The target is a DUF721 domain-containing protein from unclassified Candidatus Gracilibacteria, possibly a single domain of it: MKIGAGKLFQGREDVVIKSILWNTVIEVFNTEKNIDVTPYLISVRLNAKVIFVKTTNPLINTELLLLDQKIKKLFSEKLKKVGIVFYDFEVKYI

The starting design is an 88-residue minibinder: SEEERARIRELKQIIIDAIRDLLAVAEDEEDRNLLELILEEVQNLQDEEFDEPFASVIAAILSSMNGRAFRRLRRRFRRRLRRWRRRQ

This is the structural model for those sequences.
């Protein structure tokens, strides 16, 4: 009946997706490692169904890869709450 | 009715105030981009589009942001929203 977030942001869903993933990475890393990973995050880019998370350090990439399933789970939960349909995606830590 | 319209205008103001407060302290580009998008869209909506389901979506979006400066502002927003919800 009323418009969900996906319809609200029509054509700009990539901005929402990138911000939610950015924050999800920070939240999961903090929960699992008790460290604020923000200083090590450079950017999030979305190309079709692949999200590229660029970091400052290959060791951070390895740690994020180990957390990938937890990151994807929380990310999907947050997208559902805001009404954005985005599935069959990959996250790459570069 | 005027009562209904006044209630809706209050909700709109609560949301706009929260977004503006968060924008003033936002440090991450991704957070700023999202807050700017939401503010633009909210300001372009008609009064009739502001309701409880819409407020819940906005709350979920704002809750997704982790900025250390945001914590107090998000709590303020949630308190105002709860008070608004209880006024019938």
């Amino acid at each position: 009946m009323k418009i969900g977030a996906g319809k609200l942001f029509q054509g700009r869903e990539d901005v929402v997706i990138k911000s939610i993933l950015w924050n999800t990475v920070i939240e999961v890393f903090n929960t699992e490692k008790n460290i604020d990973v923000t200083p090590y995050l450079i950017s999030v880019r979305l190309n079709a169904k692949v999200i590229f998370v660029k970091t400052t350090n290959p060791l951070i990439n390895t740690e994020l890869l180990l957390l990938d399933q937890k990151i994807k789970k929380l990310f999907s939960e947050k997208l559902k709450k805001v009404g954005i349909v985005f599935y069959d995606f990959e996250v790459k830590y570069i | 009715s005027e009562e209904e319209r006044a209630r809706i205008r209050e909700l709109k103001q609560i949301i706009i105030d929260a977004i503006r407060d968060l924008l003033a302290v936002a440090e991450d580009e991704e957070d700023r981009n999202l807050l700017e998008l939401i503010l633009e869209e909210v300001q372009n909506l008609q009064d009739e589009e502001f309701d409880e389901p819409f407020a819940s979506v906005i709350a979920a979006i704002l809750s997704s942001m982790n900025g250390r400066a945001f914590r107090r502002l998000r709590r303020r927003f949630r308190r105002r929203l709860r008070r608004w919800r209880r006024r019938q």

The site is mostly helical. The binder's second and third helices and nearby loops meet nonpolar target residues, including Leu8, Phe9, Val15 and Val82, and a neighboring patch formed by Ser19, Trp22 and Asn23. All structures and effects here are computed predictions and may not match real binding.

Each variant makes substitutions in the binder and is compared with the parent sequence, the best design up to that point.

Asp31, in the binder's second helix, hydrogen-bonds to target Asn23. Is Asp31→Asn predicted to make the binder stickier?

Result: Yes, much stickier in the model, and this variant becomes the parent. Asn31 bonds to both Ser19 and Asn23 of the target, probably because an amide can donate as well as accept hydrogen bonds. Binder Glu29 and Glu30 also gain contacts.

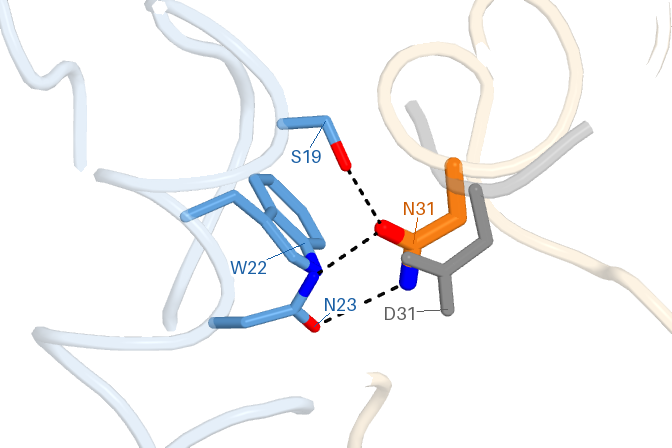
Asp31→Asn beside target Ser19, Trp22 and Asn23, with the old side chain gray, the new one orange and target residues blue. Here and below, any dashes link polar atoms that lie close in one sampled model; the text counts only contacts that most of the models share.

Binder Glu30 lies against target Lys18 and Trp22, bonds to the Val44 backbone and pairs with Arg45. Glu30→Ala: keep or toss, by predicted binding?

Result: Either. Predicted binding hardly changes, so the parent stays. Alanine only rests against target Ser19 and Trp22, suggesting that the glutamate's polar contacts add little.

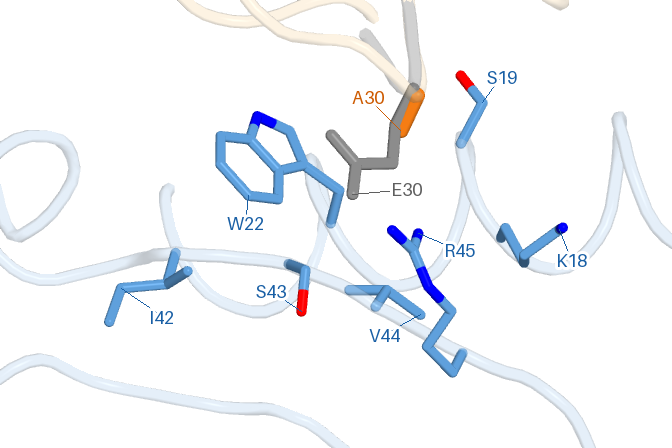
Glu30→Ala near target Lys18, Ser19, Trp22, Val44 and Arg45.

Binder Glu41 rests on target Leu8, while Ser64, in the third helix, grazes target Asn23 and Lys78. Does Glu41→Arg/Ser64→Asp give better predicted affinity than the parent has?

Result: Yes, better predicted affinity, and both substitutions carry forward. Arg41 keeps the Leu8 contact and hydrogen-bonds to the target backbone at Leu8 and Gln10. Asp64 forms a salt bridge with target Lys78, despite the like charge of target Glu27 nearby. The salt bridges to target Arg45 disappear. Either substitution, or both, could explain the gain.

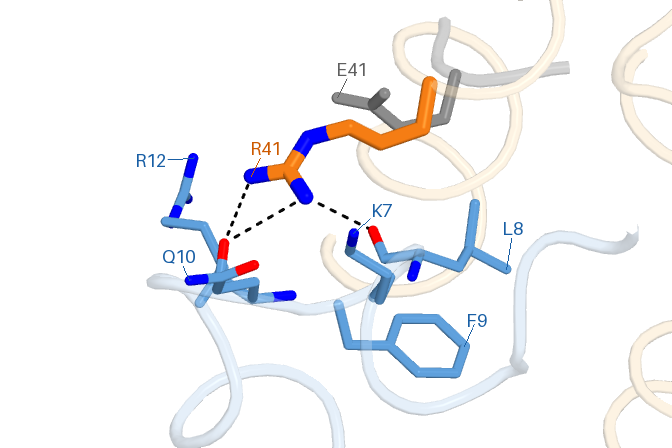
Glu41→Arg beside target Leu8, Phe9 and Gln10.

Binder Leu34 sits against target Val15, Val16 and Ser19, and Val57 against target Ala5 and Val82. Would the Leu34→Lys/Val57→Leu variant be expected to bind less well than the parent?

Result: Yes, far less well, and the model cannot place it reliably. Lysine may bring an unwelcome charge onto the valines, or leucine may crowd position 57; the effects cannot be separated.

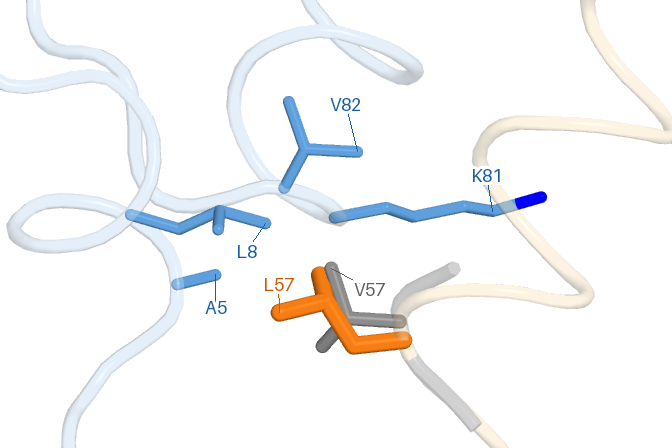
Val57→Leu near target Ala5 and Val82, with the variant laid onto the earlier pose.

Does Leu34→Val, at that same contact with target Val15, Val16 and Ser19, make the binder stickier in the model?

Result: No, about equally sticky by prediction, and leucine stays. Valine reaches the same residues, so a smaller nonpolar side chain appears sufficient.

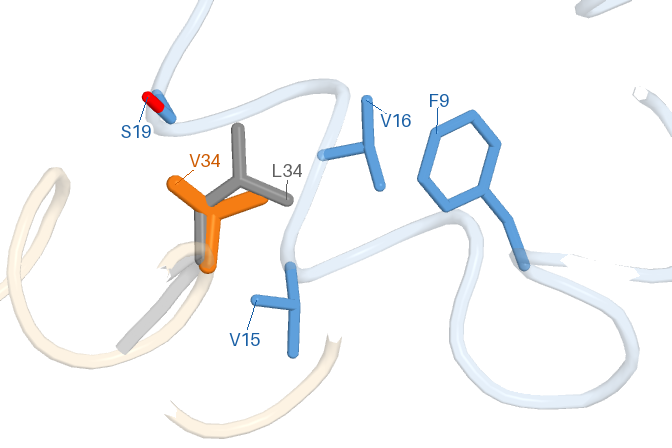
Leu34→Val facing target Val15, Val16 and Ser19.

Phe54, in the binder's third helix, leans on target Leu8. Phe54→Met: keep or toss, by predicted binding?

Result: Keep; predicted binding improves, and Met54 joins the parent. It also leans on Leu8, so the contacts do not explain the gain, though a flexible chain may fit more closely than a rigid ring.

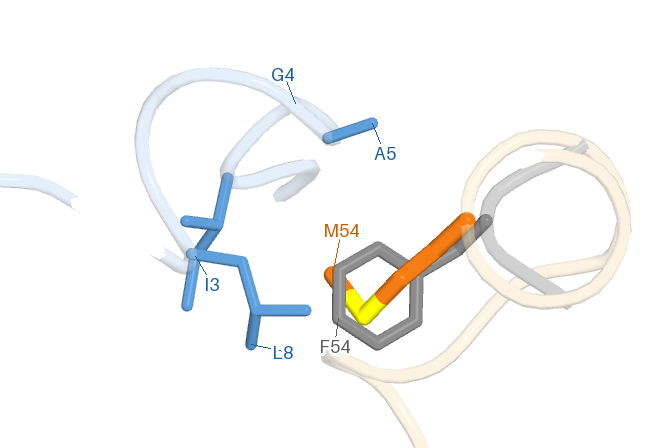
Phe54→Met near target Ala5 and Leu8.

Ala60, in the same binder helix, just brushes target Lys81. Does Ala60→Asp give better predicted affinity than the parent has?

Result: No, far poorer predicted affinity. The binder shifts, leaving Asp60 loosely near target Ser19 and Asn23, and binder Asp28 and Glu30 lose target Trp22. No salt bridge to Lys81 forms; perhaps the original pose cannot accommodate a larger, charged group here.

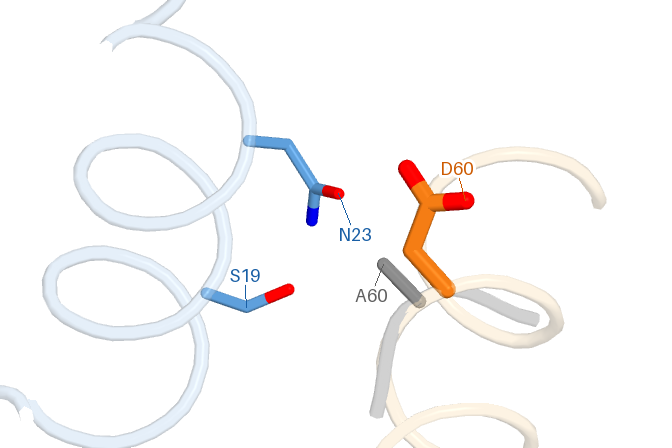
Ala60→Asp near target Ser19 and Asn23, with the old binder laid onto the new pose.

Binder Glu30 still contacts target Lys18, Trp22 and the Val44 backbone, while Asp51, in a binder loop, has no lasting partner on the target. Would Glu30→Pro/Asp51→Thr be expected to bind less well than the parent?

Result: No, about as well in the model, so the parent stands. Pro30 rests on target Ser19 and Trp22, as alanine did, and Thr51 makes no consistent contact. Both positions appear tolerant.

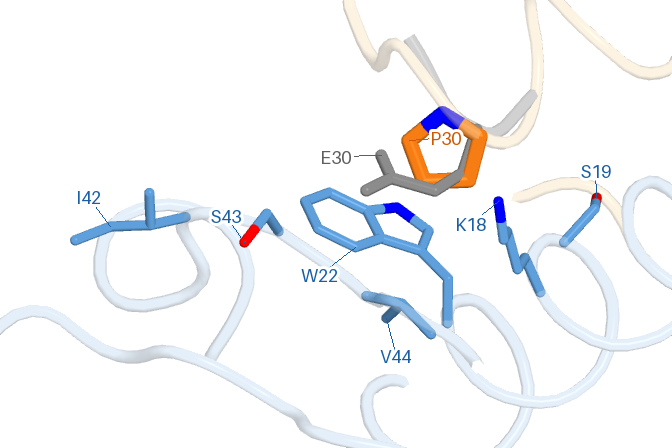
Glu30→Pro near target Lys18, Ser19, Trp22 and Val44.

Leu37, in the binder's second helix, lies against target Arg12 and Val15. Is Leu37→Asp predicted to make the binder stickier?

Result: No, less sticky in the model. Asp37 forms a salt bridge with Arg12 but gives up Val15, and binder Asp28 and Glu30 lose target Trp22. The charge pair apparently cannot repay the lost packing.

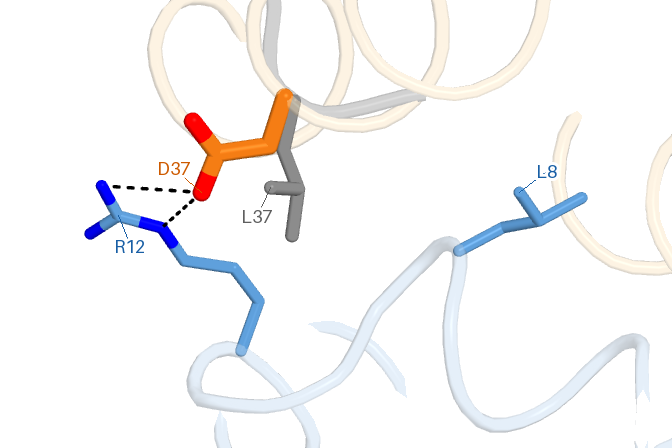
Leu37→Asp near target Leu8 and Arg12, with the old binder laid onto the new pose.

Binder Val42 makes only glancing contact with target Leu8. Val42→Thr: keep or toss, by predicted binding?

Result: Either. Predicted binding is essentially unaffected, and valine stays. The similarly shaped threonine also skims Leu8, probably too lightly for its hydroxyl to matter.

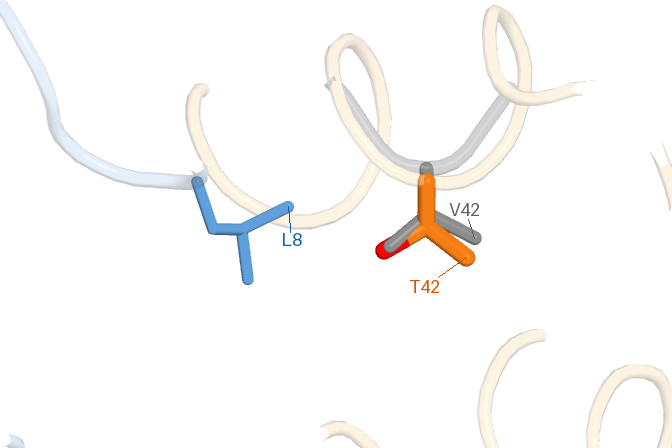
Val42→Thr near target Leu8.

Binder Leu34 covers target Val15, Val16 and Ser19. Asn66, in a binder loop, hydrogen-bonds with target Asn23 and touches Ile26. Does Leu34→Asn/Asn66→Leu give better predicted affinity than the parent has?

Result: No, far poorer predicted affinity, with no dependable placement on the target. A nonpolar contact turns polar and a polar side chain turns nonpolar; either could be responsible.

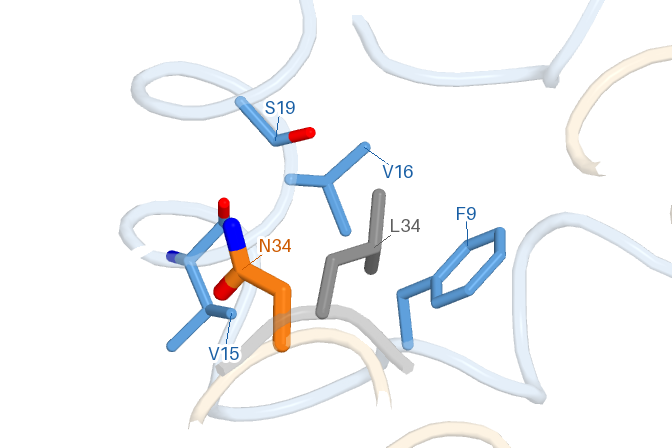
Leu34→Asn facing target Val15, Val16 and Ser19, with the variant laid onto the earlier pose.

Binder Leu37 contacts target Arg12 and Val15, and Arg68, in the fourth helix, scarcely reaches target Asp36. Would Leu37→Tyr/Arg68→Gln be expected to bind less well than the parent?

Result: Yes, less well in the model. Tyr37 keeps Arg12 but trades Val15 for target Phe9, Gln68 has no steady partner, and binder Arg41 loses its bond to target Gln10. Losing Val15, as aspartate did, may matter, though Gln68 could share the blame.

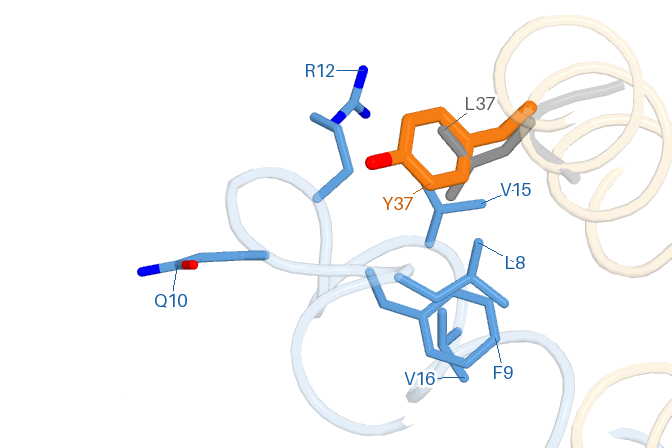
Leu37→Tyr among target Phe9, Gln10, Arg12 and Val15.

With Met54 now in the parent, binder Leu34 still meets target Val15, Val16 and Ser19. Is Leu34→Val predicted to make this binder stickier?

Result: No, again about equally sticky by prediction, and leucine stays. Valine preserves those contacts, suggesting that nonpolar character matters more than exact size.

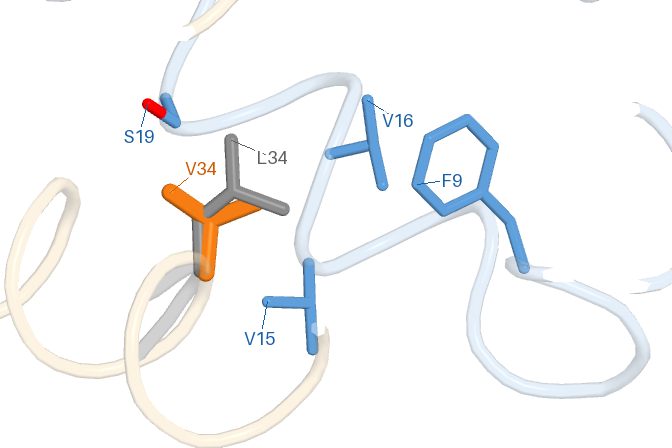
Leu34→Val against target Phe9, Val15, Val16 and Ser19.

Binder Asn31 hydrogen-bonds to target Ser19 and Asn23. Asn31→Ala: keep or toss, by predicted binding?

Result: Toss; predicted binding worsens sharply. Ala31 has no stable contact, and binder Glu30 loses its bond to the target's Val44 backbone. This lone substitution points to the amide as an anchor.

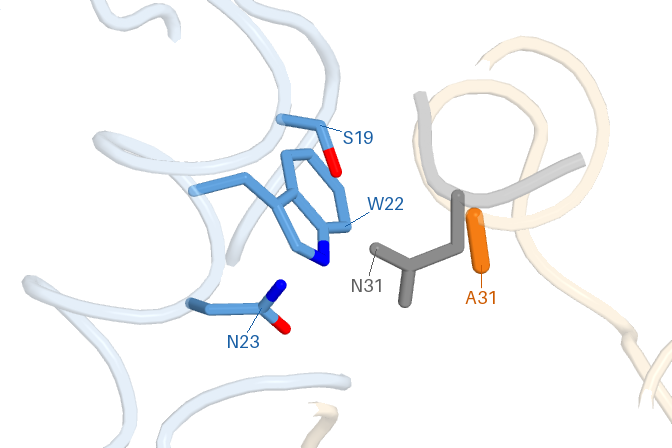
Asn31→Ala beside target Ser19, Trp22 and Asn23.

Binder Asn31 and Asn66 both bond to target Asn23, with the former also reaching Ser19 and the latter Ile26. Does Asn31→Met/Asn66→His give better predicted affinity than the parent has?

Result: No, far poorer predicted affinity. The binder moves, Met31 only grazes target Ser19, and His66 settles against target Ser19 and Trp22. Losing the bonds to Asn23 is a likely cause, but removing Asn31 alone was already costly, so the role of His66 is unclear.

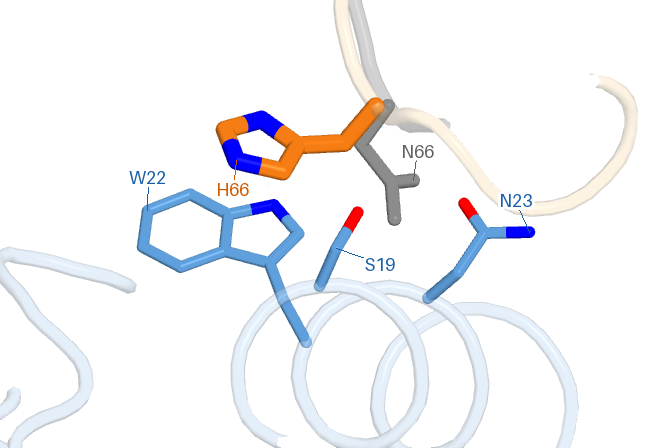
Asn66→His near target Ser19, Trp22 and Asn23, with the old binder laid onto the new pose.

Leu45, in a binder loop, has no consistent target contact in the parent. Would Leu45→Val be expected to bind less well?

Result: No, about as well in the model, and the parent is retained. Val45 just skims target Leu8, so the position seems peripheral.

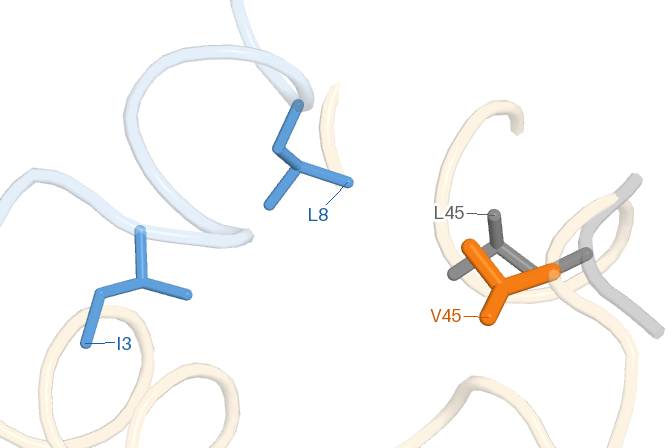
Leu45→Val near target Ile3 and Leu8.

Binder Leu34 rests on target Val15, Val16 and Ser19, and Asn66 holds target Asn23 and Ile26. Is Leu34→Arg/Asn66→Lys predicted to make the binder stickier?

Result: No, much less sticky by prediction, and the model finds no convincing arrangement. Long, charged side chains may suit neither the valine patch nor the bonding around Asn23, though their separate effects are unknown.

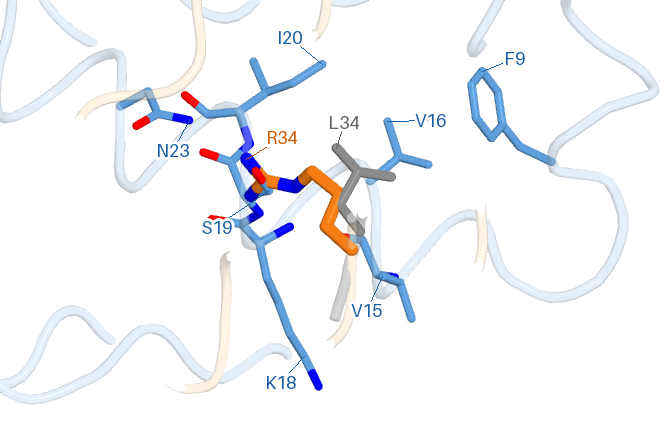
Leu34→Arg near target Val15, Val16, Lys18 and Ser19, with the variant laid onto the earlier pose.

The best design carries Asp31→Asn/Glu41→Arg/Phe54→Met/Ser64→Asp. It has a confidently modelled interface and is predicted to bind far better than the start: SEEERARIRELKQIIIDAIRDLLAVAEDEENRNLLELILERVQNLQDEEFDEPMASVIAAILSDMNGRAFRRLRRRFRRRLRRWRRRQ

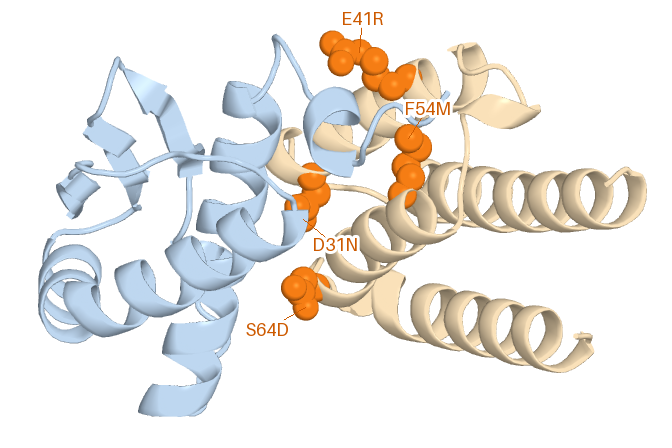
The final complex, with the target pale blue, the binder pale orange and side chains that differ from the start as orange spheres.

Against this target, the predictions most clearly favor asparagine at binder position 31, bonding to target Ser19 and Asn23. They favor leucine or valine at 34 and leucine at 37 to cover the target's Val15 region, and methionine over phenylalanine at 54 against target Leu8. Binder Ile38, Val57, Ile58 and Ile61 complete the nonpolar face over target Ala5, Leu8, Phe9 and Val82. Arg41, reaching the target backbone, and Asp64, meeting target Lys78, are favored as a pair. Binder positions 30, 42, 45 and 51 tolerate the substitutions tried.

The predictions disfavor removing the binder's amide at 31 or placing aspartate at 37 or 60. They also suggest avoiding polar or charged side chains at 34 and replacements for Asn66, although those changes were only tested alongside others.